The target is a hemerythrin-like domain-containing protein from Desulfuromonadaceae.

Target sequence: MSLMYWTPEIAVGVERIDNEHKAMIERVNRLVVAIEEGREEEEIRSLFIFLRDYTQNHFAAEEELMSSIRYPEMDSHIAEHREFRANLDRFEKEIGTEEMTIELRGRFDELIINWLFDHICQRDRALGKFLGA

Starting minibinder: DDDLEELIALLKKIQKRLEELARRTKDPRLIRAIQEVKERVQRIIDKVRRMRDGPGDDDDDDERKAAAFRARFELLLLARLVKLIKDAIEEDDD

Co-folded model of the target and the binder:
Amino acid sequence: MSLMYWTPEIAVGVERIDNEHKAMIERVNRLVVAIEEGREEEEIRSLFIFLRDYTQNHFAAEEELMSSIRYPEMDSHIAEHREFRANLDRFEKEIGTEEMTIELRGRFDELIINWLFDHICQRDRALGKFLGA
Amino acid sequence: DDDLEELIALLKKIQKRLEELARRTKDPRLIRAIQEVKERVQRIIDKVRRMRDGPGDDDDDDERKAAAFRARFELLLLARLVKLIKDAIEEDDD
Repeated sequence: MSLMYWTPEIAVGVERIDNEHKAMIERVNRLVVAIEEGREEEEIRSLFIFLRDYTQNHFAAEEELMSSIRYPEMDSHIAEHREFRANLDRFEKEIGTEEMTIELRGRFDELIINWLFDHICQRDRALGKFLGA
Repeated sequence: DDDLEELIALLKKIQKRLEELARRTKDPRLIRAIQEVKERVQRIIDKVRRMRDGPGDDDDDDERKAAAFRARFELLLLARLVKLIKDAIEEDDD
């Protein structure tokens, strides 16, 4: 059973963005599995960096798109990207501390999975609706 | 609304499972983790109840569908986390 999965119900309607969301979800799932299996800190950190870098490139591409179309909600959307970057920083500090696998997984759910999923379902879908207008 | 009642029932099953797991361990870190997950489950139950009991206007059907879909994702995450807790308790018994 998949942890987090892409479905048409969370489609933005822009092929590039939807493909990037699928790739982000794949990276999230790989990291979750590594945490649950209790893999070594360096491997978990490497998988986190892989997710972080992909996500930041995705956000940059969205920000360029929003700027180019003068998206009315661009400022609030970018503010959420900034908040997520802070969540990434907080989670990264927890890797390698006195964390049990369960506690690290709980923080990943809270700071990364739940937040990212809400962002996709609300902000990215709103952008997709604007583009289809 | 039968879908929302089903979600609440599944979330309550997770609560019962967490209560059972809490009785099986004396490890204070596992007890704390279980309590944190129980609080998370209760918040989700409360949110789903508000969706069930909310105004019948239905102007916000898309928002209710997204929230229900989100709650089903949370259920999957919680089930895996509960299994992780169970496995950790069983390893301590070894």

All structures and changes in binding described here were computed, not measured.

The first candidate made A66L and F69Q in the binder's third helix. A66 had grazed target R125, while F69 lay against T7, E9, I10 and F117. Predicted binding was stronger, and this became the current lead. The binder shifted, with L66 packing on target C121 and Q69 touching M4 and hydrogen bonding to the L3 backbone. Its second helix left target M100 and engaged E110. With so much movement, neither edit could be credited alone.

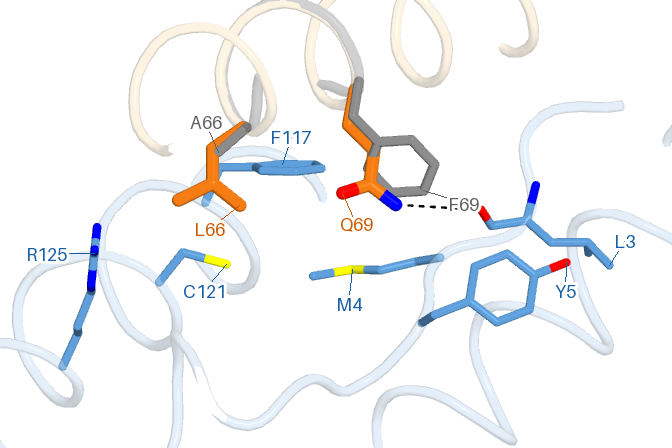
F69Q and A66L near target L3, M4, C121 and R125, with the old binder laid onto the new pose, old side chains gray, new ones orange and target residues blue. Only one of the repeated predictions is pictured each time, with dashes for its possible hydrogen bonds; the text goes by what most predictions agree on, which may be fewer bonds.

Next came R32F and R40K in the second helix, with E74D in the third. R32 had brushed target E103, R40 had packed on E110, and E74 on I113. The modelled interface deteriorated sharply. All the replacements made only glancing contact: F32 with target E103, K40 around D109 and E110, and D74 with N114. The shorter side chains at 40 and 74 may have lacked the reach to pack.

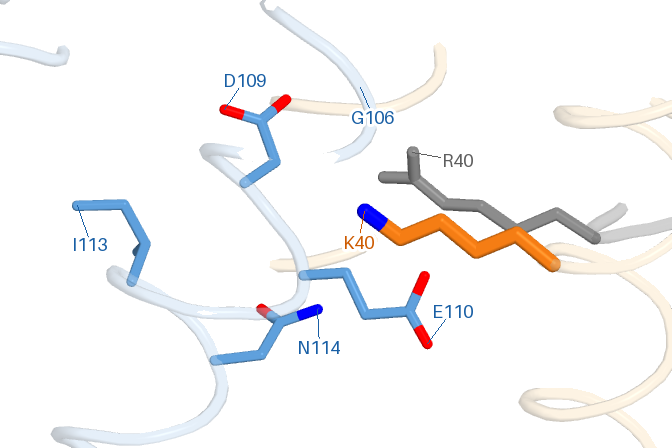
R40K beside target G106, D109 and E110.

D62R and R80W changed the third helix, where D62 sat against the like-charged target E9, and R80 packed on I35 and formed a salt bridge with E40. This candidate was predicted to bind worse. R62 still touched target E9, and W80 lay on I35 and E36. Losing the E40 salt bridge plausibly outweighed any relief of repulsion at E9.

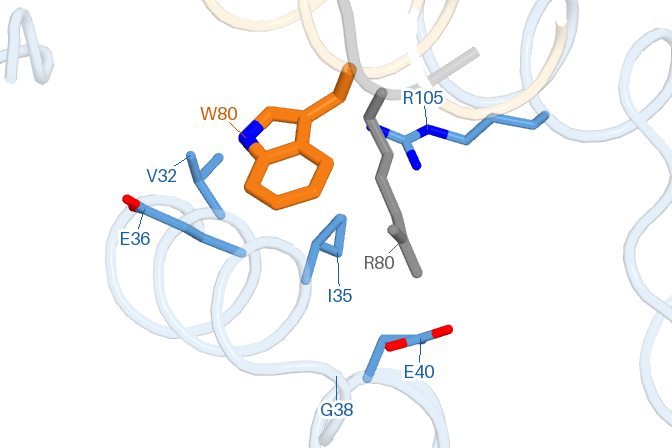
R80W among target I35, E36 and E40.

Another candidate paired E36F in the second helix with R72F in the third. Binder E36 had been close to the similarly negative target E103, and R72 had skimmed S2. Predicted binding was essentially unchanged, so the current lead stayed. F36 packed on target G106 and R107, while F72 found no lasting partner. Contacts lost at target E9 and I35 may have offset the gain.

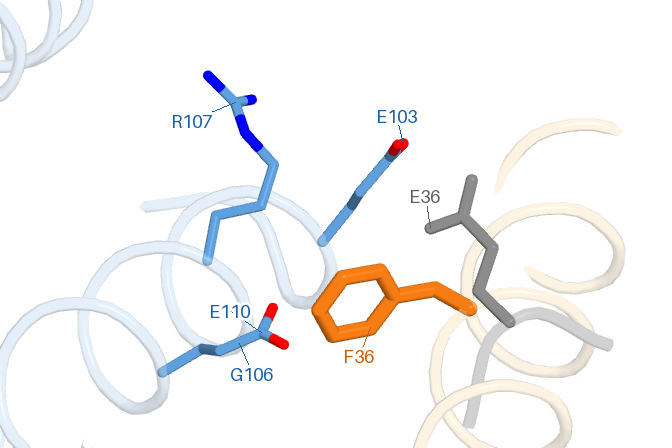
E36F near target E103, G106 and R107.

E36K reversed the charge facing target E103, and came with E74D at the binder's contact with I113. The pair was expected to hurt. K36 hardly reached target E103, and D74 only grazed N114. The charge reversal produced no salt bridge there, which probably left little to compensate for lost packing on I113.

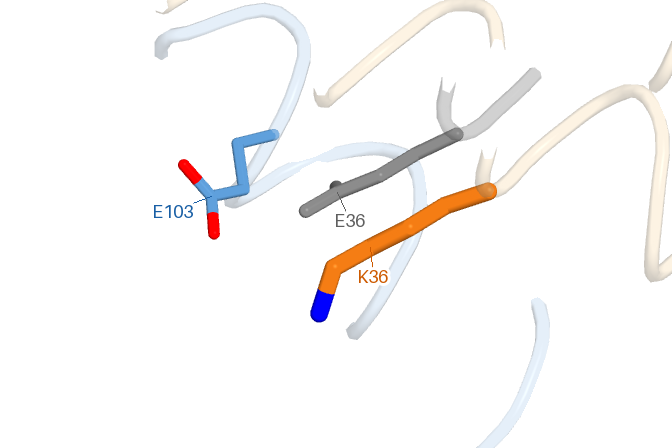
E36K opposite target E103.

F73Y and L77K altered the middle of the third helix. F73 had sat among target V28, V32, I112, I113, L116 and F117, with L77 against D109 and I113. Predicted binding was much weaker, and no reliable binding arrangement emerged. Burying a hydroxyl in that greasy pocket, or putting a charge beside it, could have been costly.

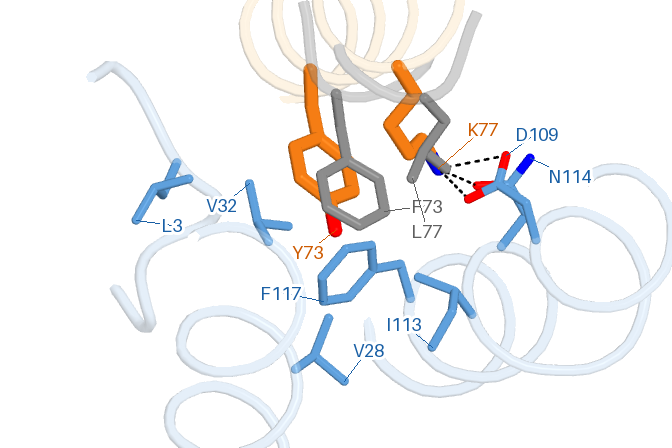
F73Y and L77K with target V28, V32, D109, I113 and F117.

E36H, L77Y and R80Y together replaced the binder's acid near target E103, its leucine on D109 and I113, and its arginine paired with E40. The modelled interface deteriorated. H36 held no steady contact, although both tyrosines packed on target I35 and hydrogen bonded to R105, and Y80 also bonded to E40. These gains apparently did not repay the lost salt bridge and the reduced packing on I113.

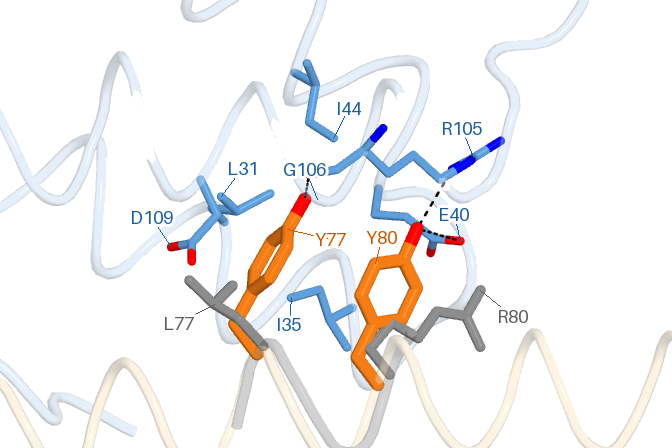
L77Y and R80Y around target I35, E40 and R105.

R40K was then combined with E74V, at the binder positions resting on target E110 and I113 respectively. The candidate was predicted to bind far worse and could not be placed on the target with confidence. Both R40K candidates had now fared very badly, suggesting that charge alone did not replace arginine, although both had also shortened E74.

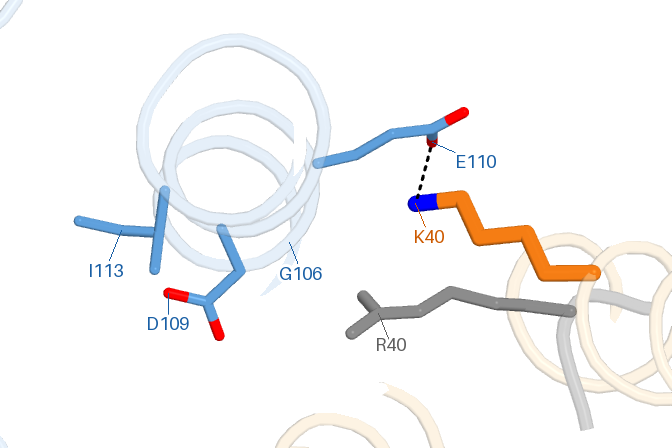
R40K alongside target D109, E110 and I113.

D62E lengthened the binder's acid beside target E9. It came with R70T in the third helix, where R70 had packed on target I113 and F117, hydrogen bonded to N114 and formed a salt bridge with D118. Predicted binding weakened. E62 still faced a like charge, and T70 merely brushed the target, probably being too short to replace arginine's interactions and lacking its charge.

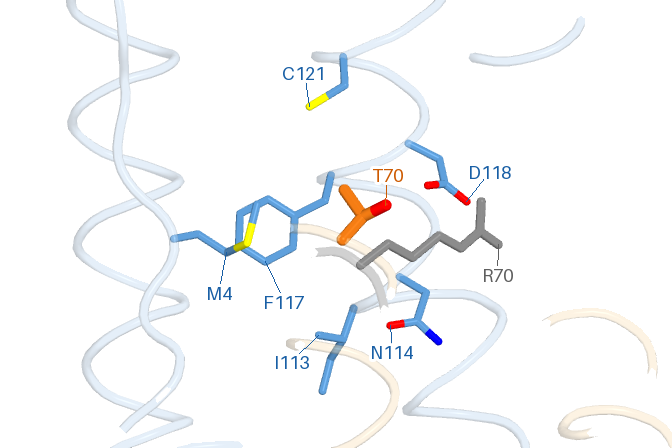
R70T near target I113, N114, F117 and D118.

L77A, R80Y and L81F changed a cluster on the third helix. L77 had touched target D109 and I113, R80 had touched I35 and E40, and L81 had rested on R105 and G106. These edits were expected to hurt badly, and the modelling found no dependable pose. Removing bulk at 77 while adding rings nearby may have spoiled the fit.

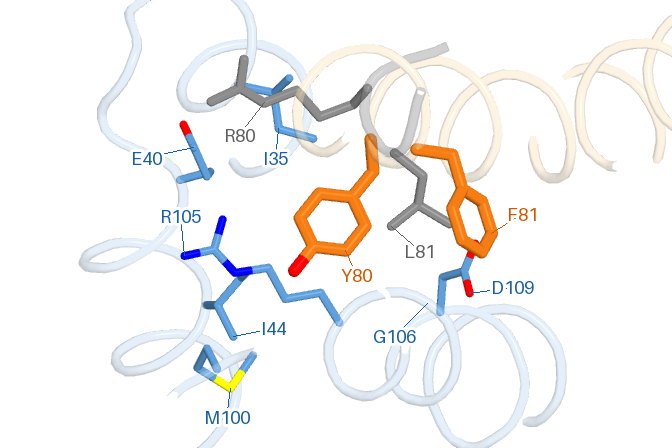
R80Y and L81F with target I35, E40, R105 and G106.

The next candidate carried R40L, F73S and L81M, at the binder's contacts with target E110, the pocket around V28 and F117, and R105 and G106. Predicted binding was far weaker, with no trustworthy placement. A small, polar serine would leave the hydrophobic pocket unfilled, though losing R40 could also have mattered.

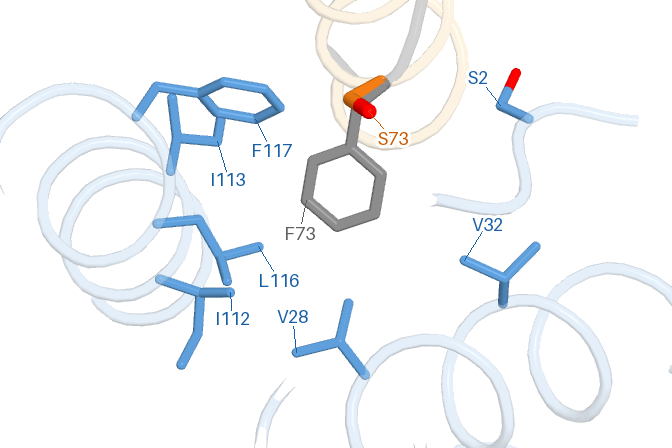
F73S, laid onto the earlier design's pose, among target V28, V32, I113 and F117.

E36F returned, this time with L76F in the third helix. Binder E36 still faced target E103, and L76 packed on V32 and I35. The modelled interface improved, making this the current lead. F36 again lay on target G106 and R107, while F76 kept the leucine's contacts and added S2 and target E36. Since E36F had brought no net gain alongside R72F, the larger ring at 76 was the likelier contributor, though it was not tested alone.

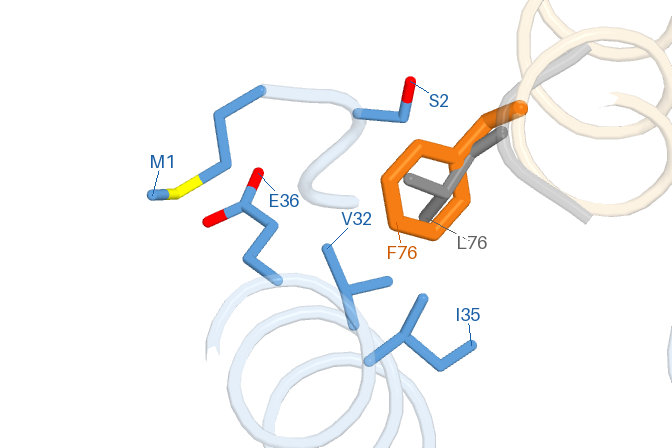
L76F against target S2, V32, I35 and E36.

F73L and L77Q followed, changing the binder's ring on target V28, V32, I113 and F117 and its leucine on D109 and I113. This candidate was predicted to bind better and became the current lead. L73 packed on target L3, I113 and F117, while Q77 stayed on D109 and hydrogen bonded to N114. Binder R40 also gained a salt bridge to D109. Leucine preserved the nonpolar character that tyrosine and serine had compromised, which may explain why it was tolerated.

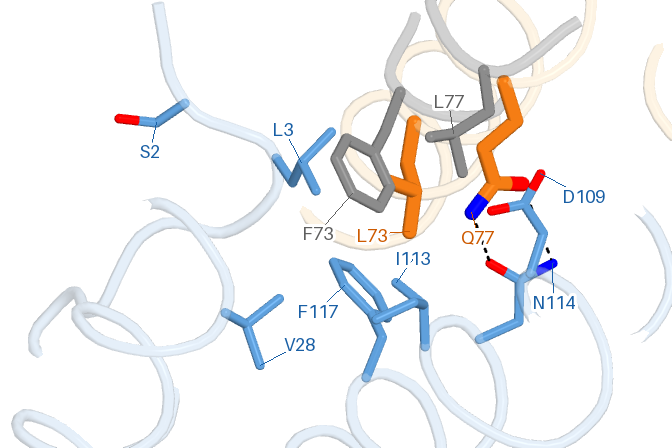
F73L and L77Q beside target L3, D109, I113, N114 and F117.

E63K and L84R sat toward opposite ends of the third helix, where E63 formed a salt bridge with target R125 and L84 packed on I102. Predicted binding was weaker. K63 scarcely touched R125, while R84 kept I102 and paired with target E40. Turning the attraction to R125 into a meeting of positive charges probably cost more than the new pair offered.

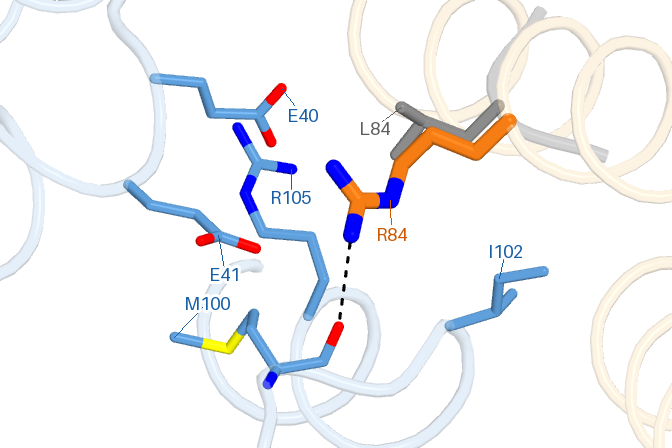
L84R near target E40 and I102.

D62V, E63D and A71G were then made in the third helix. D62 had faced target E9, E63 had paired with R125, and A71 had no regular target contact. The combination was expected to help and became the current lead. V62 packed on target E9 and R125, D63 kept the salt bridge, and G71 stayed out of contact. Binder R80 also gained a salt bridge to target D109. Removing the repulsion at E9 was a plausible benefit, but it was not isolated.

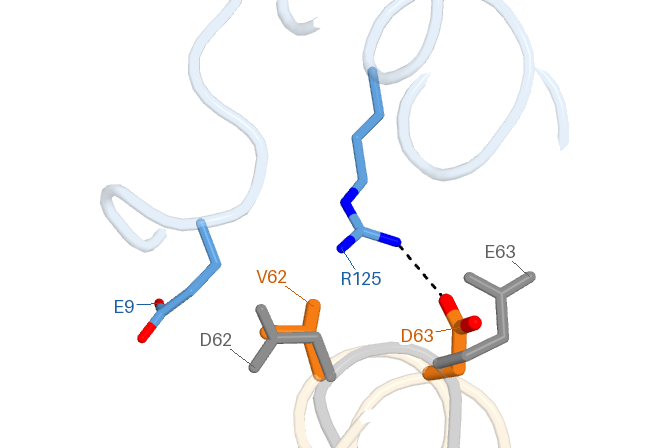
D62V and E63D beside target E9 and R125.

G54R in a binder loop and K65R in the third helix changed residues with no steady target contact, while Q77L removed the hydrogen bond to target N114. Predicted binding held about level, and the current lead was kept. R54 made no lasting contact, R65 formed a salt bridge with target E9, and L77 packed on D109 and I113. Position 77 seemed to accept either leucine or glutamine, though the other edits could have masked a difference.

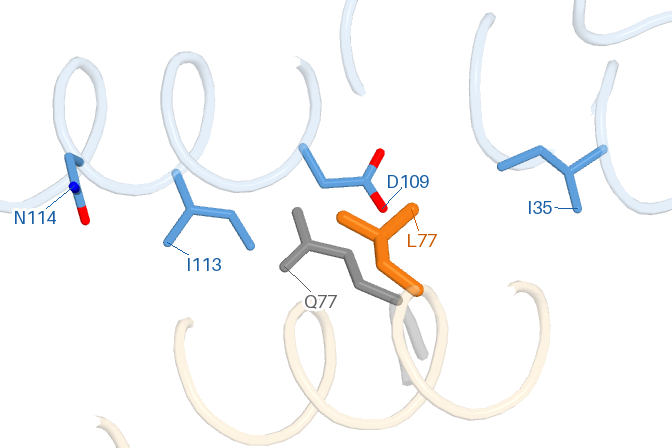
Q77L with target D109, I113 and N114.

F76L and L81M replaced the binder's ring on target M1, L3, V32, I35 and E36 and its leucine on R105 and G106. The modelled interface deteriorated. L76 retained only target L3 and V32, and M81 moved to I102. The reduced coverage fitted the idea that position 76 benefited from a large ring, although L81M may have shared the cost.

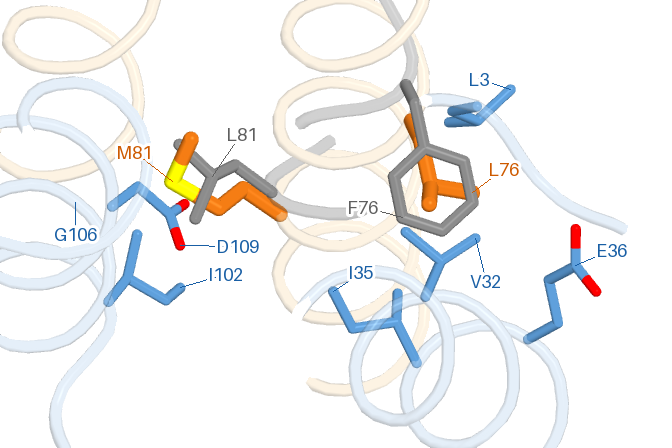
F76L and L81M among target L3, V32, I35, I102 and G106.

The best design overall carried F36, V62, D63, L66, Q69, G71, L73, F76 and Q77. It had a confidently modelled interface and was predicted to bind far better than the starting minibinder.

Final sequence: DDDLEELIALLKKIQKRLEELARRTKDPRLIRAIQFVKERVQRIIDKVRRMRDGPGDDDDDVDRKLAAQRGRLELFQLARLVKLIKDAIEEDDD

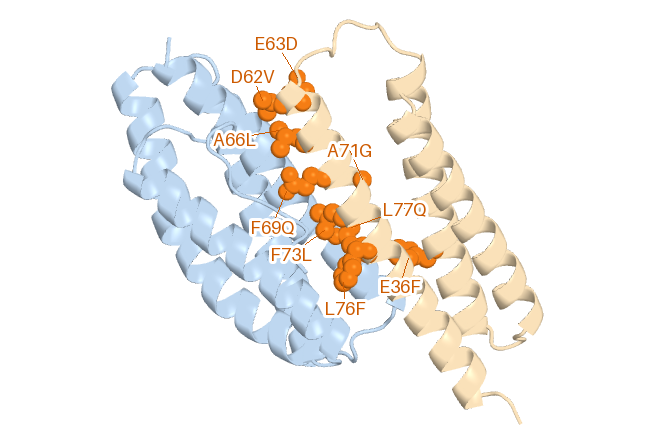
The final complex, with the target pale blue, the binder pale orange and side chains that differ from the start as orange spheres.

For this target, the predictions favor a third helix with a nonpolar center: leucine at 73 against target L3, I113 and F117, and phenylalanine at 76 across V32 and I35. Binder L66 covers target I10 and C121, L81 rests on R105 and G106, and L84 and I85 cover I102, while F36 on the second helix lies over G106 and R107. Glutamine suits 69, where it bonds to the target's backbone, and either glutamine or leucine appears to suit 77.

Around that center, the predictions favor matched charges: arginines at 40, 70 and 80 for target D109, E110, D118 and E40, an acid at 63 for R125, and neutral valine at 62 beside E9. They argue against polar side chains at 73, replacing those arginines, shortening E74, shrinking F76 or making 63 positive. Because every candidate combined edits, each preference remains an inference.